# Side-chain variants of a minibinder against a *Dyadobacter* immunity protein

The target was the self-protective colicin-like immunity protein from *Dyadobacter*.

Target sequence: MVSNLKAQTDNLFQELITLLTAESKFDSYNSQFLQYVQEKHHFIQQNTDEAEVLEAIRGINRYSDEFSFTDINTKKIKVTIDNLYNLANRS

Starting binder sequence: MRKRYRFKLLIILVRDEEVVSEPEKEVEVEASLEEIIEATKKKIEAEGFKVKRVKARRRFLEVMGEDEEGNQLFYKYRIQEASPVQ

Predicted complex (target, then binder):
Amino acid sequence: MVSNLKAQTDNLFQELITLLTAESKFDSYNSQFLQYVQEKHHFIQQNTDEAEVLEAIRGINRYSDEFSFTDINTKKIKVTIDNLYNLANRS
Amino acid sequence: MRKRYRFKLLIILVRDEEVVSEPEKEVEVEASLEEIIEATKKKIEAEGFKVKRVKARRRFLEVMGEDEEGNQLFYKYRIQEASPVQ
């Protein structure tokens, strides 16, 4: 159960990073969000405090509003962030 | 409110999942954000696109238009400096 949840979280982060890598090639300003997401992914991998993990994912959602993506990836990015939120809110 | 803005401007065209961009350039203008938005809408419409989205944030302004073929033209401004006009 716990290892499955960690694997699901990691898969969602990897998907988000893949999408943001593409968007950073289109608009290098998006690399700031990519870097932020990568840092939060690393933080979550090293941290077992569920409140700190949830707060990190909330930060990703809030910061994403400061960026704009092409319609190629916008829906997938939003869905992936929403899926991270839903996973983190499970108790 | 009118300010003296310095922007980095990136113009992006998305066509059939291909992305073409012009080199980023620096633009200085004395205007309100509303005036910049309206001028940008006019430029986009003059290129044959219909404005579909305006996104304004603290350090970022985007205006996007779509043509009849579904191609998308983005004007993305990053605010570098903003100072009051005297």

All structures and binding outcomes described here were predicted by computation, and none was measured.

1. Predicted binding for the Ile12 to Arg mutant was weaker than for the starting binder, which remained the working design. Ile12, on binder strand 1, had grazed target Phe26 and Asp27. The mutant could not be placed reliably on the target, so a poor fit of the long, charged arginine was only a possible explanation.

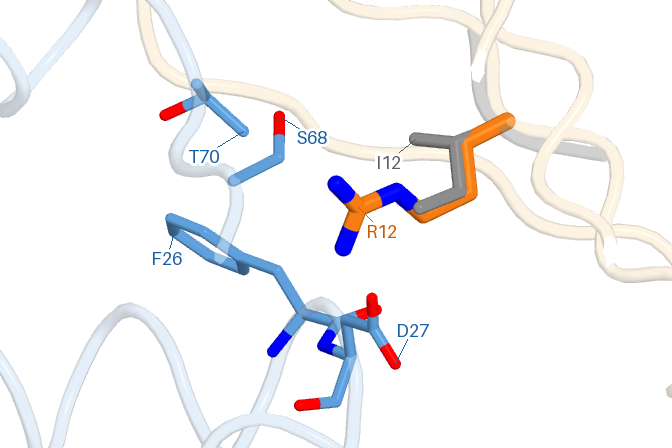
Ile12 to Arg, overlaid on the earlier pose near target Phe26, Asp27, Ser68 and Thr70, with the old side chain gray, the new one orange and target residues blue. Only one of the repeated predictions is pictured each time, with dashes for its possible hydrogen bonds; the discussion ignores those that don't recur across predictions.

2. Carrying Arg78 to Phe, the modelled complex appeared less stable than that of the working design. Arg78, on strand 6, had rested against target Tyr29. No dependable arrangement emerged with phenylalanine, suggesting that an aromatic ring alone did not suit this site.

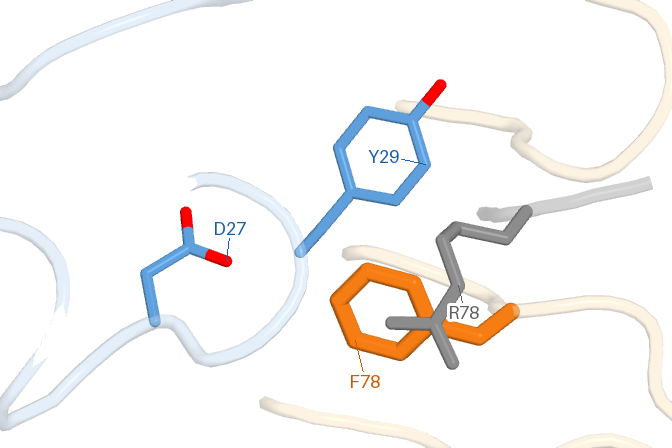
Arg78 to Phe, with target Asp27 and Tyr29.

3. Changing Arg78 to His improved predicted binding, and this mutant became the working design. Histidine kept the contact with target Tyr29 and added a hydrogen bond to target Asp27, so a compact polar ring plausibly served both neighbours. Elsewhere, binder Arg59 settled against Tyr29, while binder Glu17 eased away from target Ile72.

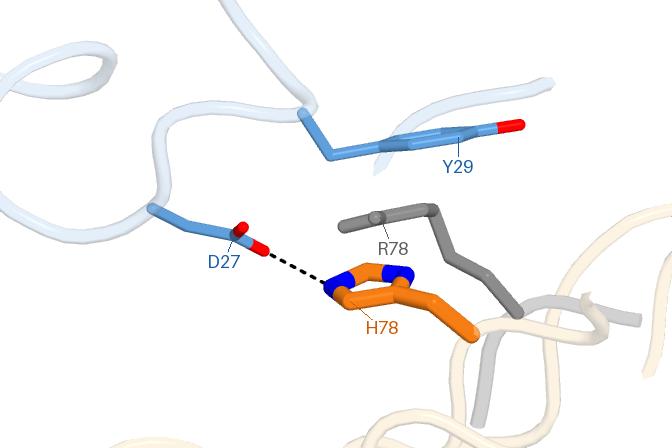
Arg78 to His, with target Asp27 and Tyr29.

4. When Glu62 to Gln was introduced, computed binding weakened, and the edit was dropped. Both side chains hydrogen-bonded from strand 5 to target Ser68, but the charged carboxylate may have been the stronger acceptor. Binder Arg59 also lost its packing against target Tyr29.

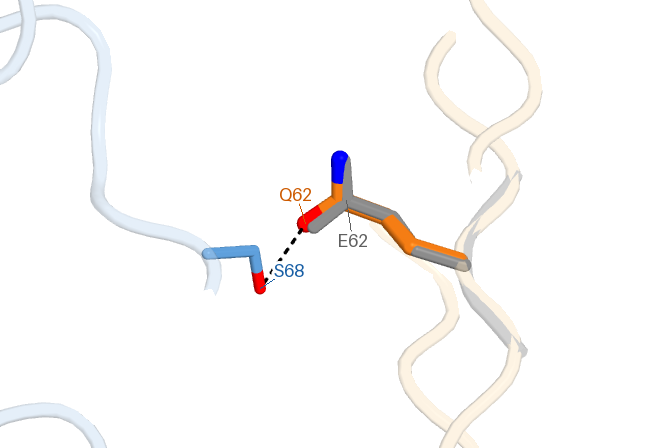
Glu62 to Gln, with target Ser68.

5. Predicted binding for the Lys25 to Arg mutant was about level with the working design, which was retained. Neither side chain at this strand 3 position made lasting contact with the target, consistent with a neutral exchange of positive residues.

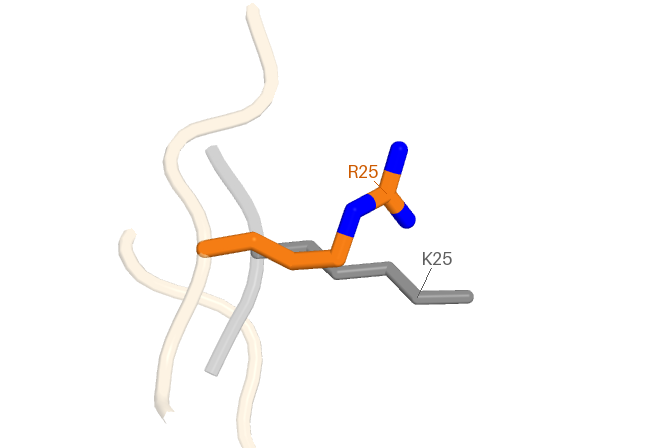
Lys25 to Arg, with no target residue near enough to draw.

6. With Leu10 to Val and Ile12 to Thr together, the modelled complex appeared less stable, and neither edit was kept. On strand 1, Leu10 had lain against target Asp27, whereas the shorter valine only brushed Asp27 and Phe26. Binder position 12 skimmed Phe26 before and after. Binder Lys8 and Gln80 gained contacts with target Tyr29, and binder Ser21 with the Phe26 backbone, while binder Arg59 lost its Tyr29 packing. Looser packing at position 10 was a possible cause, although the edits were not separated.

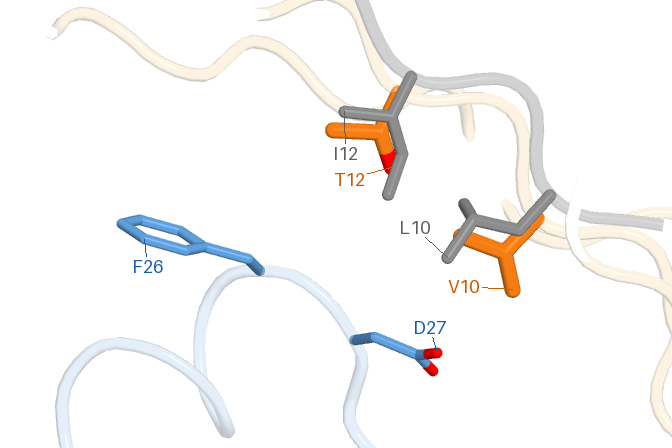
Leu10 to Val and Ile12 to Thr, with target Phe26 and Asp27.

7. Changing Arg59 to Met produced no clear shift in predicted binding, and the working design stood. This loop arginine had hydrogen-bonded to target Tyr29 and Gln32 and leaned on Tyr29. Methionine preserved only the packing, and the salt bridge from binder Arg53 to target Asp71 also disappeared, suggesting that these polar contacts contributed little on balance.

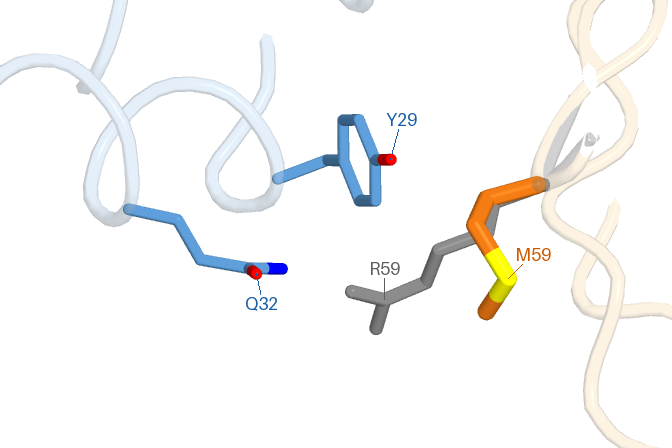
Arg59 to Met, with target Tyr29 and Gln32.

8. When Glu66 to Lys was introduced into the binder, computed binding improved, and the edit was carried forward. The strand 5 glutamate had placed a negative charge beside target Asp71, with which lysine formed a salt bridge. Replacing repulsion with attraction probably explained the gain. Binder Arg53 traded its Asp71 bridge for a hydrogen bond to target Ser68, binder Gln72 bonded to the Asp71 backbone, and binder Phe60 reached target Tyr29.

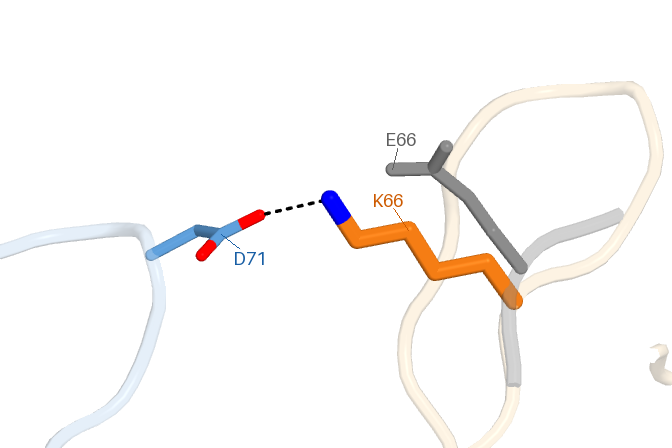
Binder Glu66 to Lys, with target Asp71.

9. Predicted binding for the Phe60 to Trp mutant was lower than for the working design, so phenylalanine stayed. Both rings, on strand 5, lay against target Tyr29, Glu66, Phe67 and Ser68. Tryptophan added a hydrogen bond to the backbone of target Glu66, and binder Lys76 gained packing against target Asp27, but binder Lys55 lost its bond to the backbone of target Asp65. The larger ring may have disturbed the surrounding fit.

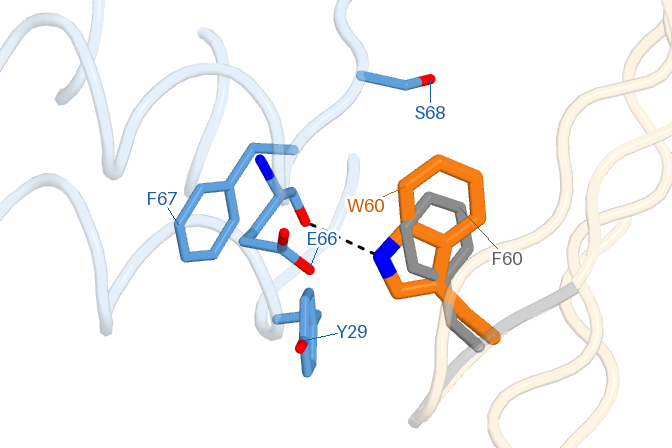
Phe60 to Trp, with target Tyr29, Glu66, Phe67 and Ser68.

10. Carrying Leu10 to Phe and Val14 to Ser, the modelled complex appeared far less stable, and the pair was discarded. On strand 1, Leu10 had contacted target Asp27, and Val14 had nestled against target Thr70 and Ile72. The mutant's placement was uncertain. Crowding by phenylalanine, loss of nonpolar contact with serine, or both could have been responsible.

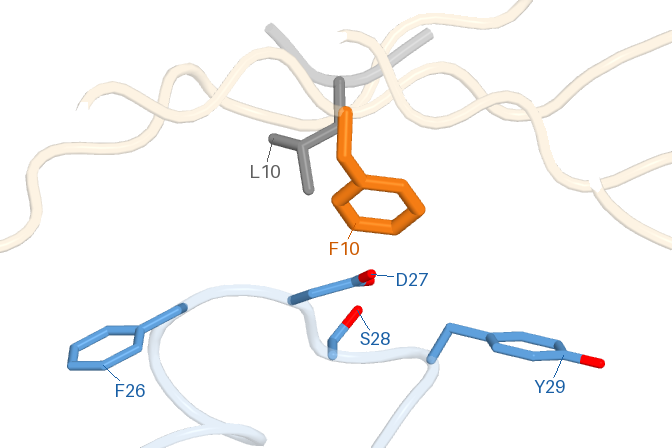
Leu10 to Phe, with target Phe26, Asp27, Ser28 and Tyr29.

11. Combining Glu17 to Lys with Phe60 to Leu brought an improvement in predicted binding, and both edits entered the working design. Loop position 17 only grazed target Ile72 in either form. Leucine lightly touched target Glu66, Phe67 and Ser68, giving up phenylalanine's closer packing there and against Tyr29. These contacts did not explain the gain, and neither edit could be credited alone.

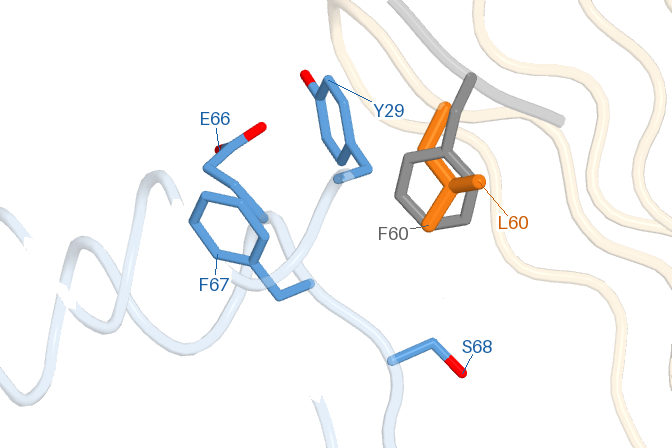
Phe60 to Leu, with target Tyr29, Glu66, Phe67 and Ser68.

12. When Leu60 to Ala was introduced, computed binding weakened greatly, and leucine was retained. Alanine lost the light contacts with target Glu66, Phe67 and Ser68 and merely brushed Tyr29. Binder Lys76 gained a hydrogen bond to Ser68 as binder Arg53 lost its own, and the salt bridge from binder Arg57 to target Asp65 broke. Leucine's moderate bulk may therefore have supported neighbouring interactions.

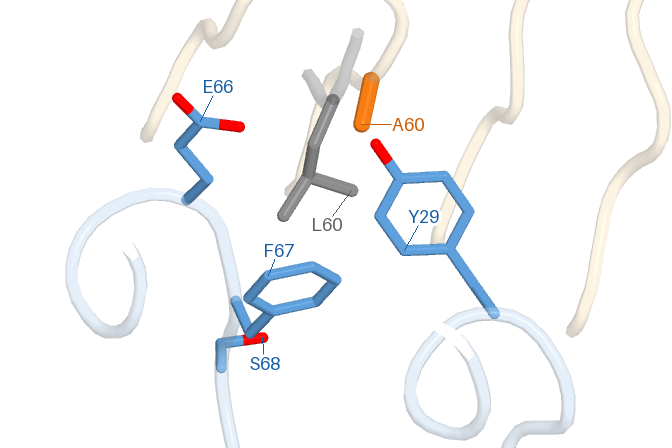
Leu60 to Ala, with target Tyr29, Glu66, Phe67 and Ser68.

13. Predicted binding for the Glu62 to His mutant fell below that of the working design, which was unchanged. Histidine lay against target Ser68 without glutamate's hydrogen bond. Binder Arg53 also lost its bond to Ser68, although binder Lys76 gained one. Together with the glutamine mutant, this pointed to a preference for a carboxylate.

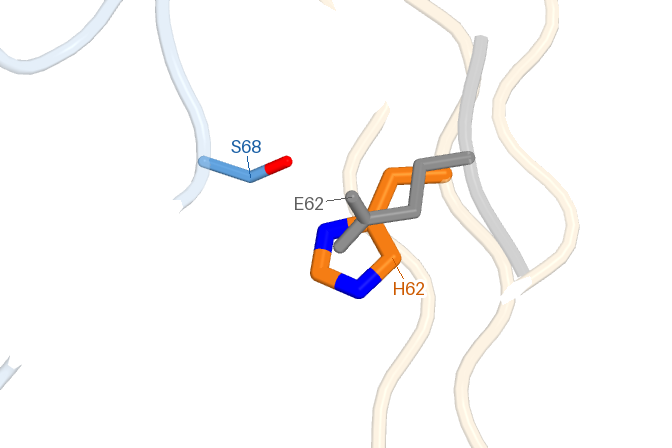
Glu62 to His, with target Ser68.

14. With His78 to Leu, the modelled complex appeared less stable, and histidine was kept. Leucine still met target Tyr29 but could not hydrogen-bond to target Asp27. Binder Ile12 and Leu60 gained packing against Asp27 and Tyr29 respectively, and a bond to target Ser68 again passed from binder Arg53 to Lys76. As with phenylalanine, a purely nonpolar side chain seemed insufficient here.

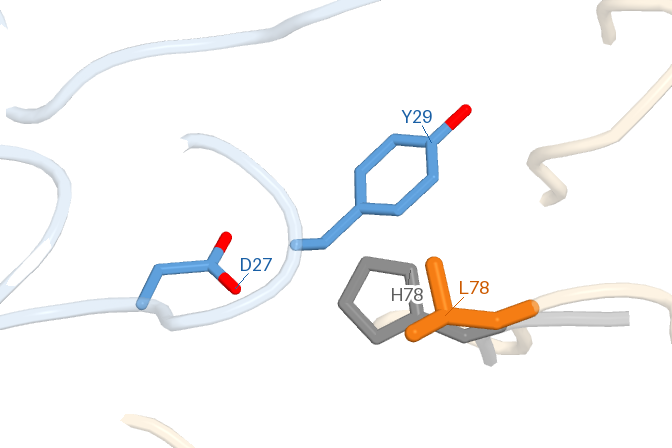
His78 to Leu, with target Asp27 and Tyr29.

15. Pairing Lys76 to Arg with His78 to Arg led to a decline in predicted binding, and neither edit was adopted. On strand 6, Arg76 kept lysine's salt bridge to target Asp27 and its bond to the backbone of target Ser68, adding packing against Ser68. Arg78 stayed against target Tyr29 and replaced histidine's hydrogen bond to Asp27 with a salt bridge. Binder Arg57 lost its packing against target Glu66. The bulky arginines may have competed around Asp27, but the contacts gave no clear cause.

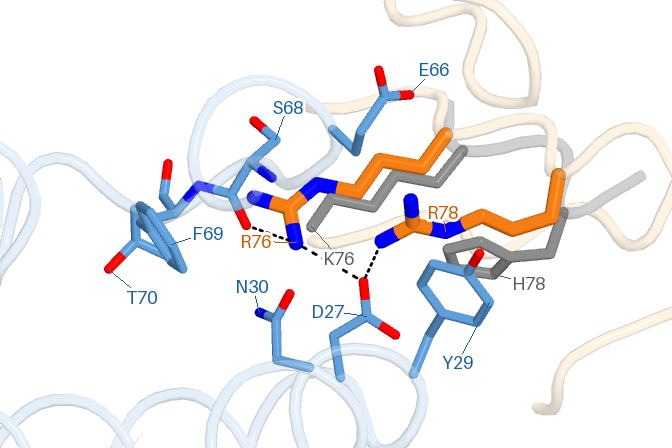
Lys76 to Arg and His78 to Arg, with target residues including Asp27, Tyr29, Glu66 and Ser68.

16. When Gln72 to His and Lys76 to Leu were introduced on strand 6, computed binding weakened sharply, and both edits were rejected. Gln72 had rested on target Asp71 and hydrogen-bonded to its side chain and backbone, while Lys76 had linked target Asp27 and the Ser68 backbone. The mutant yielded no trustworthy model of the complex. Leucine could supply neither of lysine's polar interactions, a likely cost, although histidine may also have contributed.

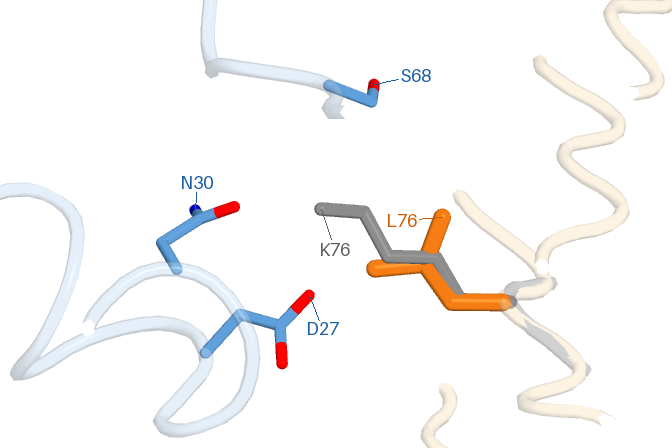
Lys76 to Leu, overlaid on the earlier pose near target Asp27, Asn30 and Ser68.

The best design overall was mutant 11, which carried Glu17 to Lys, Phe60 to Leu, Glu66 to Lys and Arg78 to His. It was predicted to bind far better than the starting binder, and its interface was modelled with confidence.

Final binder sequence: MRKRYRFKLLIILVRDKEVVSEPEKEVEVEASLEEIIEATKKKIEAEGFKVKRVKARRRLLEVMGKDEEGNQLFYKYHIQEASPVQ

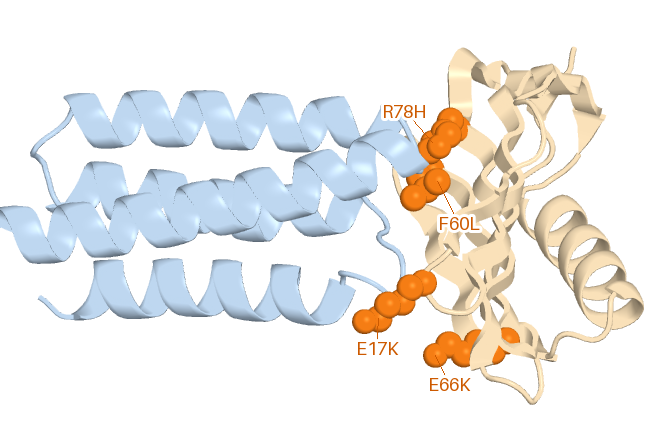
The whole final complex, with the target pale blue, the binder pale orange and side chains that differ from the start as orange spheres.

Against this target, the predictions favoured positive or hydrogen-bonding binder side chains opposite the target's aspartates: Lys76 and His78 at Asp27, Lys66 and Gln72 at Asp71, and Arg57 at Asp65. Position 78 fared best with a polar ring that also lay against target Tyr29. Target Ser68 was best served by glutamate at binder position 62, joined by Arg53, while binder Lys55 bonded to the nearby target backbone. Nonpolar binder residues completed the modelled interface, with Leu10 on target Asp27, Val19 on Phe26, Val14 on Thr70 and Ile72, and Phe74 on Thr70. A medium-sized nonpolar residue appeared to suit binder position 60, although leucine's advantage over phenylalanine was seen only alongside Lys17.

In the binder, the predictions disfavoured a negative charge at position 66, arginine at 12, alanine or tryptophan at 60, glutamine or histidine at 62, and purely nonpolar residues at 78. They also disfavoured the paired edits that replaced Leu10 or Lys76, without isolating either residue's share.